# Side-chain changes in an antibody Fv against a bacterial DUF86 domain-containing protein

The surface covered by the binder was a largely helical patch on a bacterial DUF86 domain-containing protein, formed by two helical stretches and the short loop between them. It combined arginines and small polar residues with some exposed hydrocarbon. The binder was an antibody Fv, with its heavy and light chains each numbered sequentially. All structures and outcomes reported here were computed, and they remain predictions that no measurement has verified.

Target sequence: MHPDLADLLRRRLAVISDHAWRDRDSAGHLEALKEVSEKISAWTLENRSGLDPQLRHYLANCSFDKALAHISAA

Starting binder: VH: EVQLVQSGAEVKKPGESLKISCKGSGYGISKPFLGWVRQMPGKGLEWMGLISLFTSVSEYSPSFQGQVTISADKSITTAYLQWSSLKASDTAMYYCARVFFLEPDEEGSWGQGTLVTVSS VL: DIVMTQTPLSSPVTLGQPASISCRSSQSLSGSNLETGLSWLQQRPGQPPRLLIYEASNRASGVPDRFSGSGAGTDFTLKISRVEAEDVGVYYCMQDLKGPNTFGGGTKVEIK

Modelled complex:
Amino acid sequence: MHPDLADLLRRRLAVISDHAWRDRDSAGHLEALKEVSEKISAWTLENRSGLDPQLRHYLANCSFDKALAHISAA
Amino acid sequence: EVQLVQSGAEVKKPGESLKISCKGSGYGISKPFLGWVRQMPGKGLEWMGLISLFTSVSEYSPSFQGQVTISADKSITTAYLQWSSLKASDTAMYYCARVFFLEPDEEGSWGQGTLVTVSS
Amino acid sequence: DIVMTQTPLSSPVTLGQPASISCRSSQSLSGSNLETGLSWLQQRPGQPPRLLIYEASNRASGVPDRFSGSGAGTDFTLKISRVEAEDVGVYYCMQDLKGPNTFGGGTKVEIK
């Protein structure tokens, strides 16, 4: 289990789900989504050894919702 | 099948800037990571670094950190390799490649190469 | 950086005979999930490289079964069971287990 990745993925989901923020400040919302997505990609590059094959697949394809579900089920 | 199409050959003088491109198309284009590889004349392959086409996060080999800029334009599925001031020693073939984070039974893809010649 | 050392530098081979190429890494390439971050590439004269083998032993799509990879840890081998004229070129090992990716120095296979 990768608690630091799970935290980033949950943060990304929280940003996506905040429709009030998106409606109120679409530019700021987009920047926040970009920032957390960048952190997830950086994490992936730094931790690429040791990933189970399914998680590696999800991260390689930017399937972040599936990645979170996968590591949460473990 | 992913196809990687690189920009054309370049003949430049020392001190000039240059930006070459690698555009992806085809099945599997959603895979985000592209790498850049240098091959100096008559020499082997050197890994330069990589970039995510979706997030623009990059990683550089230490000998290339600060020497080139790797960037991307997600809207056209294109990665770039850029020099602010070319040197004669930058004369080489440059390849882009999708051979990173391959899954079982997945094949990699390589661009056709971009020859960069830097001479007085 | 992980250093990749290939031997031999050149492998002249009689057509139809086997060839064997060695790659040694300065650190283990075996990941904690039994992954091996070792690939083999082929570069035919005047062409871009192409992937032959990934994760030490798995042939990429379209690669003939005369190519095989083996090894673990720090010692890896690419074998061509019966060299054909189209196999002339330079072969590289590459690791992608730890950044930055690194290549071996290459082994030239040629028909004698």

In the starting model, heavy CDR-H2 lay along target S37, E38, S41, A42 and L45, while heavy CDR-H1 reached target A60, N61 and C62. Heavy CDR-H3 spanned both helices, and the light chain covered the target from R48 to R56. This design was the first incumbent, meaning the best design so far, from which each mutant was made and against which it was judged.

## Heavy L50R

Adding heavy L50R was predicted to weaken binding. Heavy L50, in CDR-H2, had rested against target L45, whereas the mutant could not be placed reliably on the target. Arginine probably spoiled a hydrophobic pairing of leucines while bringing positive charge near target R48. The change was dropped.

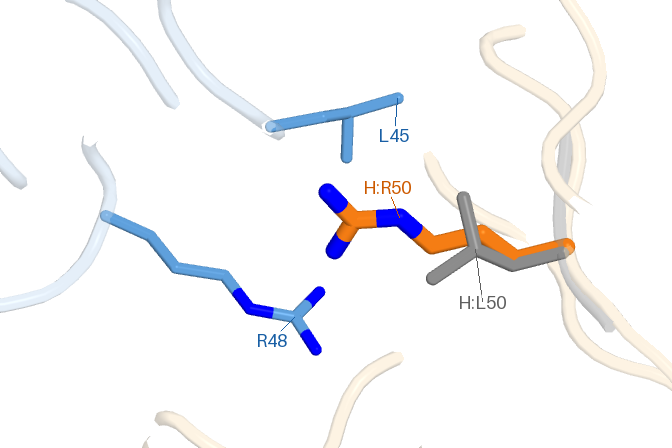
Heavy L50R overlaid on the earlier pose near target L45 and R48, with the old side chain gray, the new one orange and target residues blue. Each close-up shows one of several predicted models, with close polar atoms joined by dashes; the description keeps to bonds found in a majority of the models.

## Heavy E59D/light N101V

Heavy E59D/light N101V rendered the modelled binder less sticky toward the target. Both original residues had engaged target R48, heavy E59 through a salt bridge from CDR-H2 and light N101 through a hydrogen bond from CDR-L3. No dependable complex emerged for the mutant. Aspartate has less reach than glutamate, and the valine side chain cannot form hydrogen bonds, so either change could have loosened the hold on the arginine. Neither was kept.

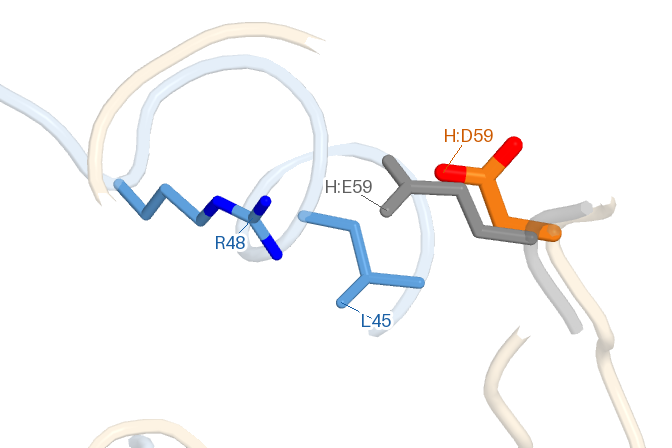
Heavy E59D overlaid on the earlier pose, with target L45 and R48.

## Light L97V

Light L97V yielded a binder expected to grip about as firmly as the incumbent. In CDR-L3, valine preserved the leucine's contact with target S49 and added a hydrogen bond between their backbones. Elsewhere, heavy S30 gained a hydrogen bond to target N61. The smaller side chain apparently sufficed, but the new bonds brought no evident advantage, and leucine stayed.

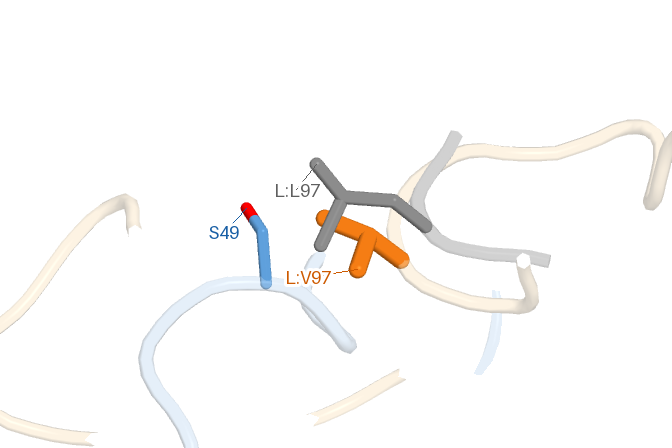
Light L97V beside target S49.

## Light G99A

The light G99A mutant was predicted to associate less readily than the incumbent. Light G99, in CDR-L3, had only grazed target R48, and the binding mode with alanine was uncertain. So slight a contact did not explain the loss, although the loop may have needed glycine's backbone freedom or lacked room for a methyl group. Glycine was retained.

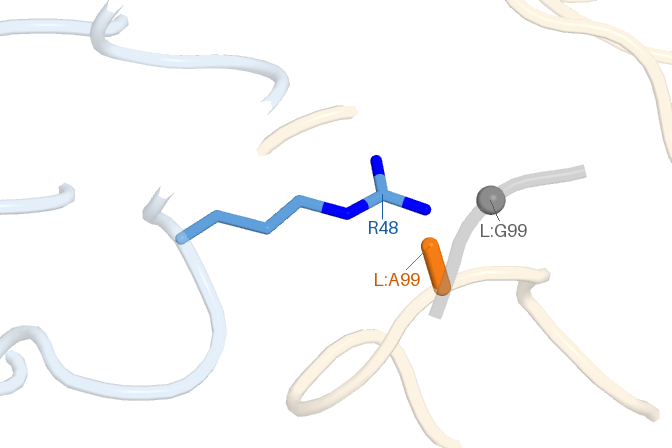
Light G99A beside target R48.

## Heavy K31Y/light S32Q

Against the incumbent, heavy K31Y/light S32Q roughly tied on predicted binding. Heavy K31, in CDR-H1, had leaned on target N61, but tyrosine found no lasting partner. In CDR-L1, light S32 had brushed target G50, and glutamine brushed both target S49 and G50. Meanwhile, heavy F54 gained contact with target F64, and light E55 formed a salt bridge with target R56. These gains may have offset the lost lysine contact. The starting design remained the incumbent.

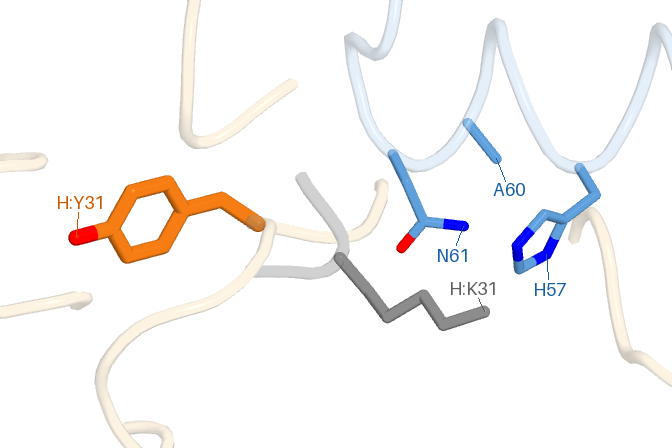
Heavy K31Y with target H57, A60 and N61.

## Light L34G/E35Y

The next mutant, light L34G/E35Y, was computed to be a far tighter binder than the incumbent. Both changes lay in CDR-L1, where neither leucine nor glycine at light position 34 held a steady contact. Light E35 had formed a salt bridge with target R56, and tyrosine instead lay against that arginine and hydrogen-bonded to it. An aromatic ring can cover an arginine's flat surface while its hydroxyl supplies a polar partner, which plausibly helped. Glycine could also have relaxed the loop, and this mutant alone did not separate the effects. Both changes were carried forward.

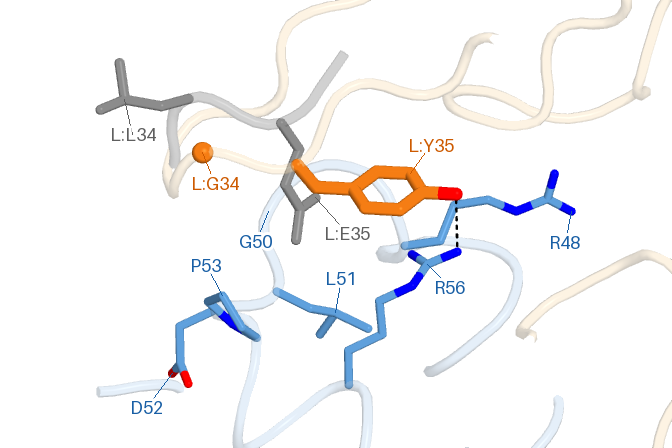
Light L34G/E35Y with target R48, G50, L51, D52, P53 and R56.

## Light D96Y

Adding light D96Y was expected to make binding much weaker. Light D96, in CDR-L3, had formed a salt bridge with target R56, whereas tyrosine merely skimmed target R48. Heavy F100 also lost its contacts with target L45 and R48, and light N33 lost its hydrogen bond to the target G50 backbone. New contacts of heavy F101 with target L45, and of heavy L102 with target T44 and A60, did not compensate. Replacing a compact acid with a bulky ring probably both removed a charge pair and displaced neighboring loops. Aspartate was kept.

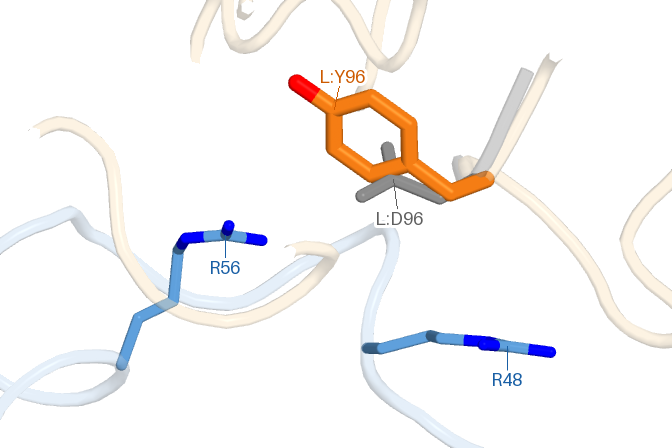
Light D96Y with target R48 and R56.

## Heavy L50F/light G31R

Heavy L50F/light G31R left the modelled binder far less sticky. In the incumbent, heavy L50 met target L45, and light G31 of CDR-L1 lay at the edge of target S49. The mutant had no trustworthy placement. Phenylalanine may have crowded the leucine site, or arginine may have strained the light-chain loop and added charge near an already basic patch. The loss could not be assigned to either change, and both were discarded.

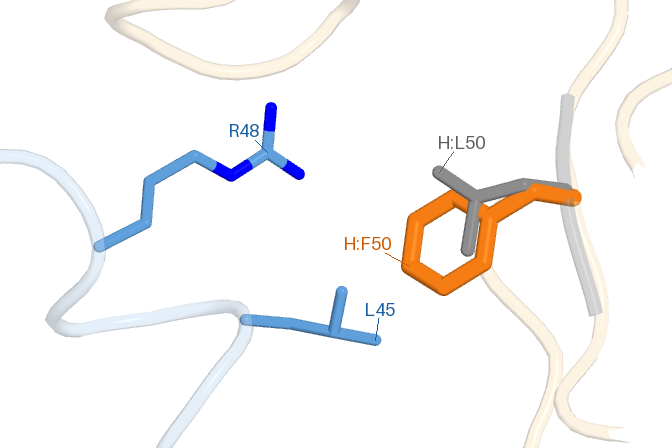
Heavy L50F overlaid on the earlier pose, with target L45 and R48.

## Heavy F101E

Heavy F101E yielded a binder predicted to grip more firmly than the incumbent. The CDR-H3 phenylalanine had contacted target T44, R56 and A60, while glutamate made no persistent contact. Heavy E103 also lost its packing and hydrogen bond with target H57. These losses did not explain the improvement. An acid might have suited the nearby target arginines at longer range, or removing the ring might have let the loop settle, but both ideas were conjecture. The change joined light L34G/E35Y in the incumbent.

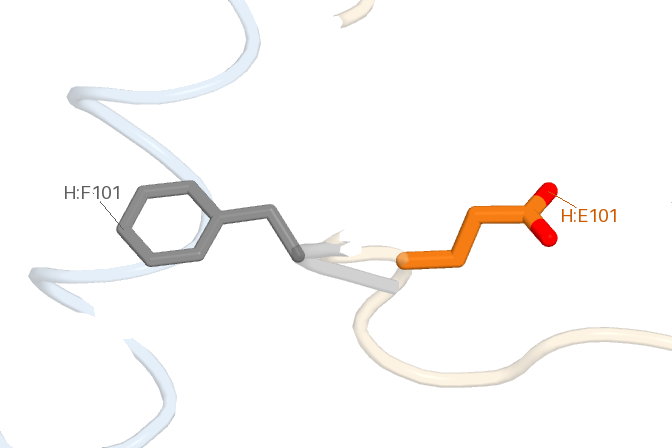
Heavy F101E, with the earlier binder overlaid on the mutant's pose and no target residue near enough to draw.

## Heavy S58T

The heavy S58T mutant was computed to associate about as readily as the incumbent. Serine and threonine at this CDR-H2 position both made only glancing contact with target L45. Threonine preserved the hydroxyl, and its extra methyl group apparently found little to touch or disturb. The change was not adopted.

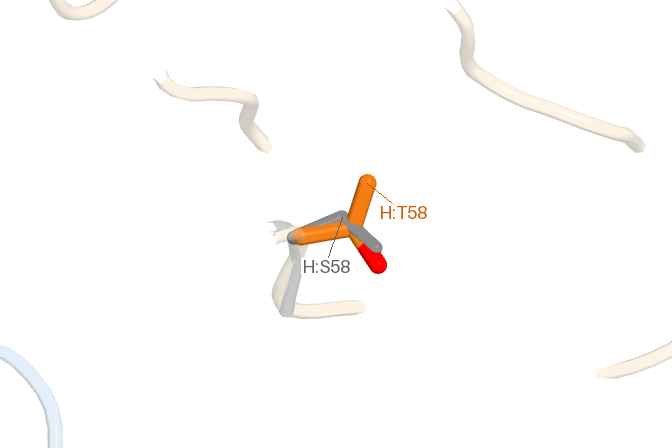
Heavy S58T, with no target residue near enough to draw.

## Heavy S52G

Against the incumbent, heavy S52G lost heavily on predicted binding. Heavy S52 had made only marginal contact with target S41 and C62, yet the glycine mutant gave no credible complex. Direct contacts did not account for a loss this large. Serine may have braced CDR-H2, which presented heavy F54, T55 and V57 to the target, and glycine may have made that loop too mobile. Serine stayed.

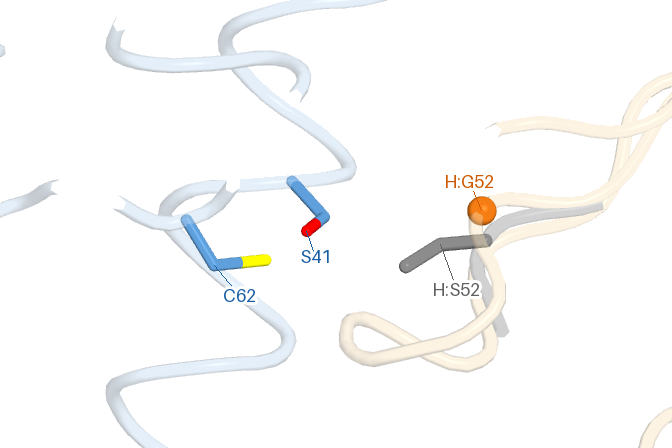
Heavy S52G overlaid on the earlier pose, with target S41 and C62.

## Heavy K31N

Heavy K31N was evaluated next and gave a far looser binder in the prediction. The lysine now only grazed target N61, and the mutant's position on the target was unresolved. The contacts offered no clear cause. Tyrosine had been tolerated here, though in an earlier background and alongside another change, so lost charge alone was a doubtful explanation. A short, polar asparagine may instead have favored a different CDR-H1 shape. The incumbent stood.

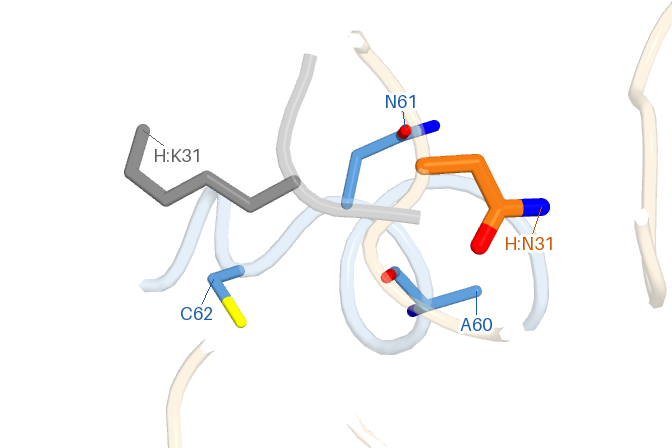
Heavy K31N overlaid on the earlier pose, with target A60, N61 and C62.

## Heavy P32S

Adding heavy P32S was predicted to make binding much tighter. In the incumbent, this CDR-H1 proline had only lightly touched target A60 and N61, whereas serine formed a hydrogen bond to target N61. A small hydroxyl suits an asparagine partner, and removing proline also frees the backbone, so either effect could have contributed. The change was carried forward.

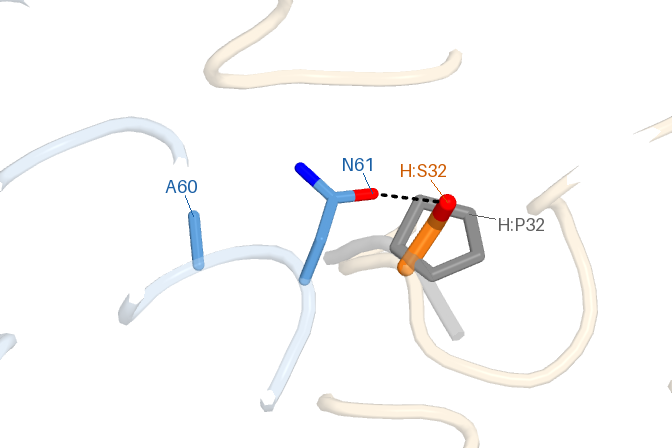
Heavy P32S with target A60 and N61.

## Light G34L

Light G34L, which restored the starting residue, made the modelled binder neither clearly more nor less sticky. Glycine had skimmed target P53, and leucine rested on target G50. Backbone hydrogen bonds appeared from light Y35 to target L51 and from light D96 to target R48. Hydrogen bonds were lost between heavy S32 and target N61, light S32 and target S49, and light N33 and target G50.

The tie suggested that light E35Y had supplied most of the earlier paired gain, although the background had since changed. It also implied that the benefit of heavy P32S did not rest solely on its hydrogen bond. Glycine remained.

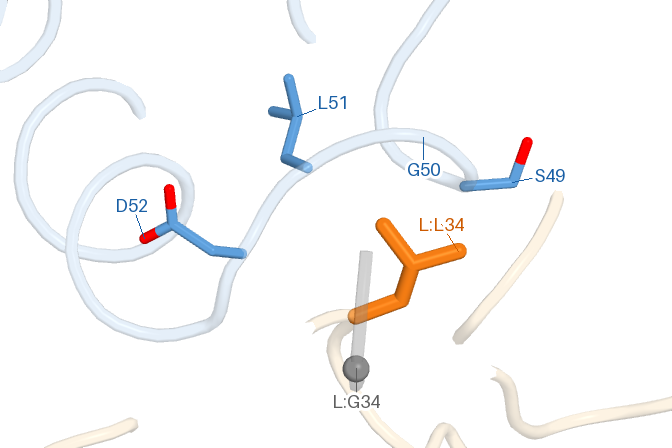
Light G34L with target S49, G50, L51 and D52.

## Light L97F

Light L97F yielded a binder expected to hold the target about as firmly as the incumbent. Phenylalanine lay against target S49 as leucine had, while light S32 lost its backbone hydrogen bond to that residue and light K98 lost contact with it. Taken with the valine mutant, this suggested a site open to hydrophobic side chains of different sizes. Leucine was kept.

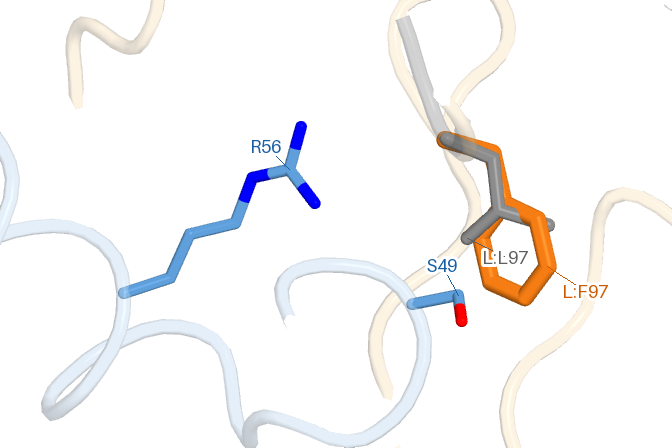
Light L97F with target S49 and R56.

## Heavy P32S/F101E with light L34G/E35Y

The best design overall combined heavy P32S/F101E with light L34G/E35Y. It was predicted to bind far better than the start, and its interface was modelled with confidence.

Final binder: VH: EVQLVQSGAEVKKPGESLKISCKGSGYGISKSFLGWVRQMPGKGLEWMGLISLFTSVSEYSPSFQGQVTISADKSITTAYLQWSSLKASDTAMYYCARVFELEPDEEGSWGQGTLVTVSS VL: DIVMTQTPLSSPVTLGQPASISCRSSQSLSGSNGYTGLSWLQQRPGQPPRLLIYEASNRASGVPDRFSGSGAGTDFTLKISRVEAEDVGVYYCMQDLKGPNTFGGGTKVEIK

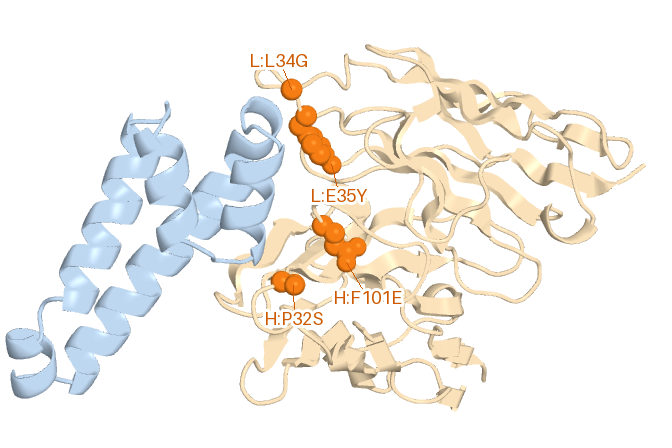
The whole final complex, with the target pale blue, the binder pale orange and the side chains that differ from the start as orange spheres.

The predictions favored a binder that surrounded target R48 and R56 with acidic, polar and aromatic partners. Target R56 was best served by a compact acid at light 96 and tyrosine at light 35, whose final contacts were packing against target P53 and R56. Target R48 was paired with glutamate at heavy 59 and asparagine at light 101. Heavy F100 lay against both arginines and joined heavy F33 and L50 in a hydrophobic cover over target L45. Around this center, heavy T55 and V57 followed the helix near target S41, light S32 and N33 bonded to the target backbone at S49 and G50, and serine was preferred to proline at heavy 32, facing target N61.

The predictions argued against arginine at heavy 50, a bulky ring at light 96, and the paired changes heavy E59D/light N101V and heavy L50F/light G31R. They also favored keeping heavy K31, heavy S52 and light G99, whose slight contacts when tested understated their sensitivity, and preferred glutamate to phenylalanine at heavy 101 despite the contacts lost. Light 34, light 97 and heavy 58 tolerated the alternatives tried and appeared to offer the most room for variation.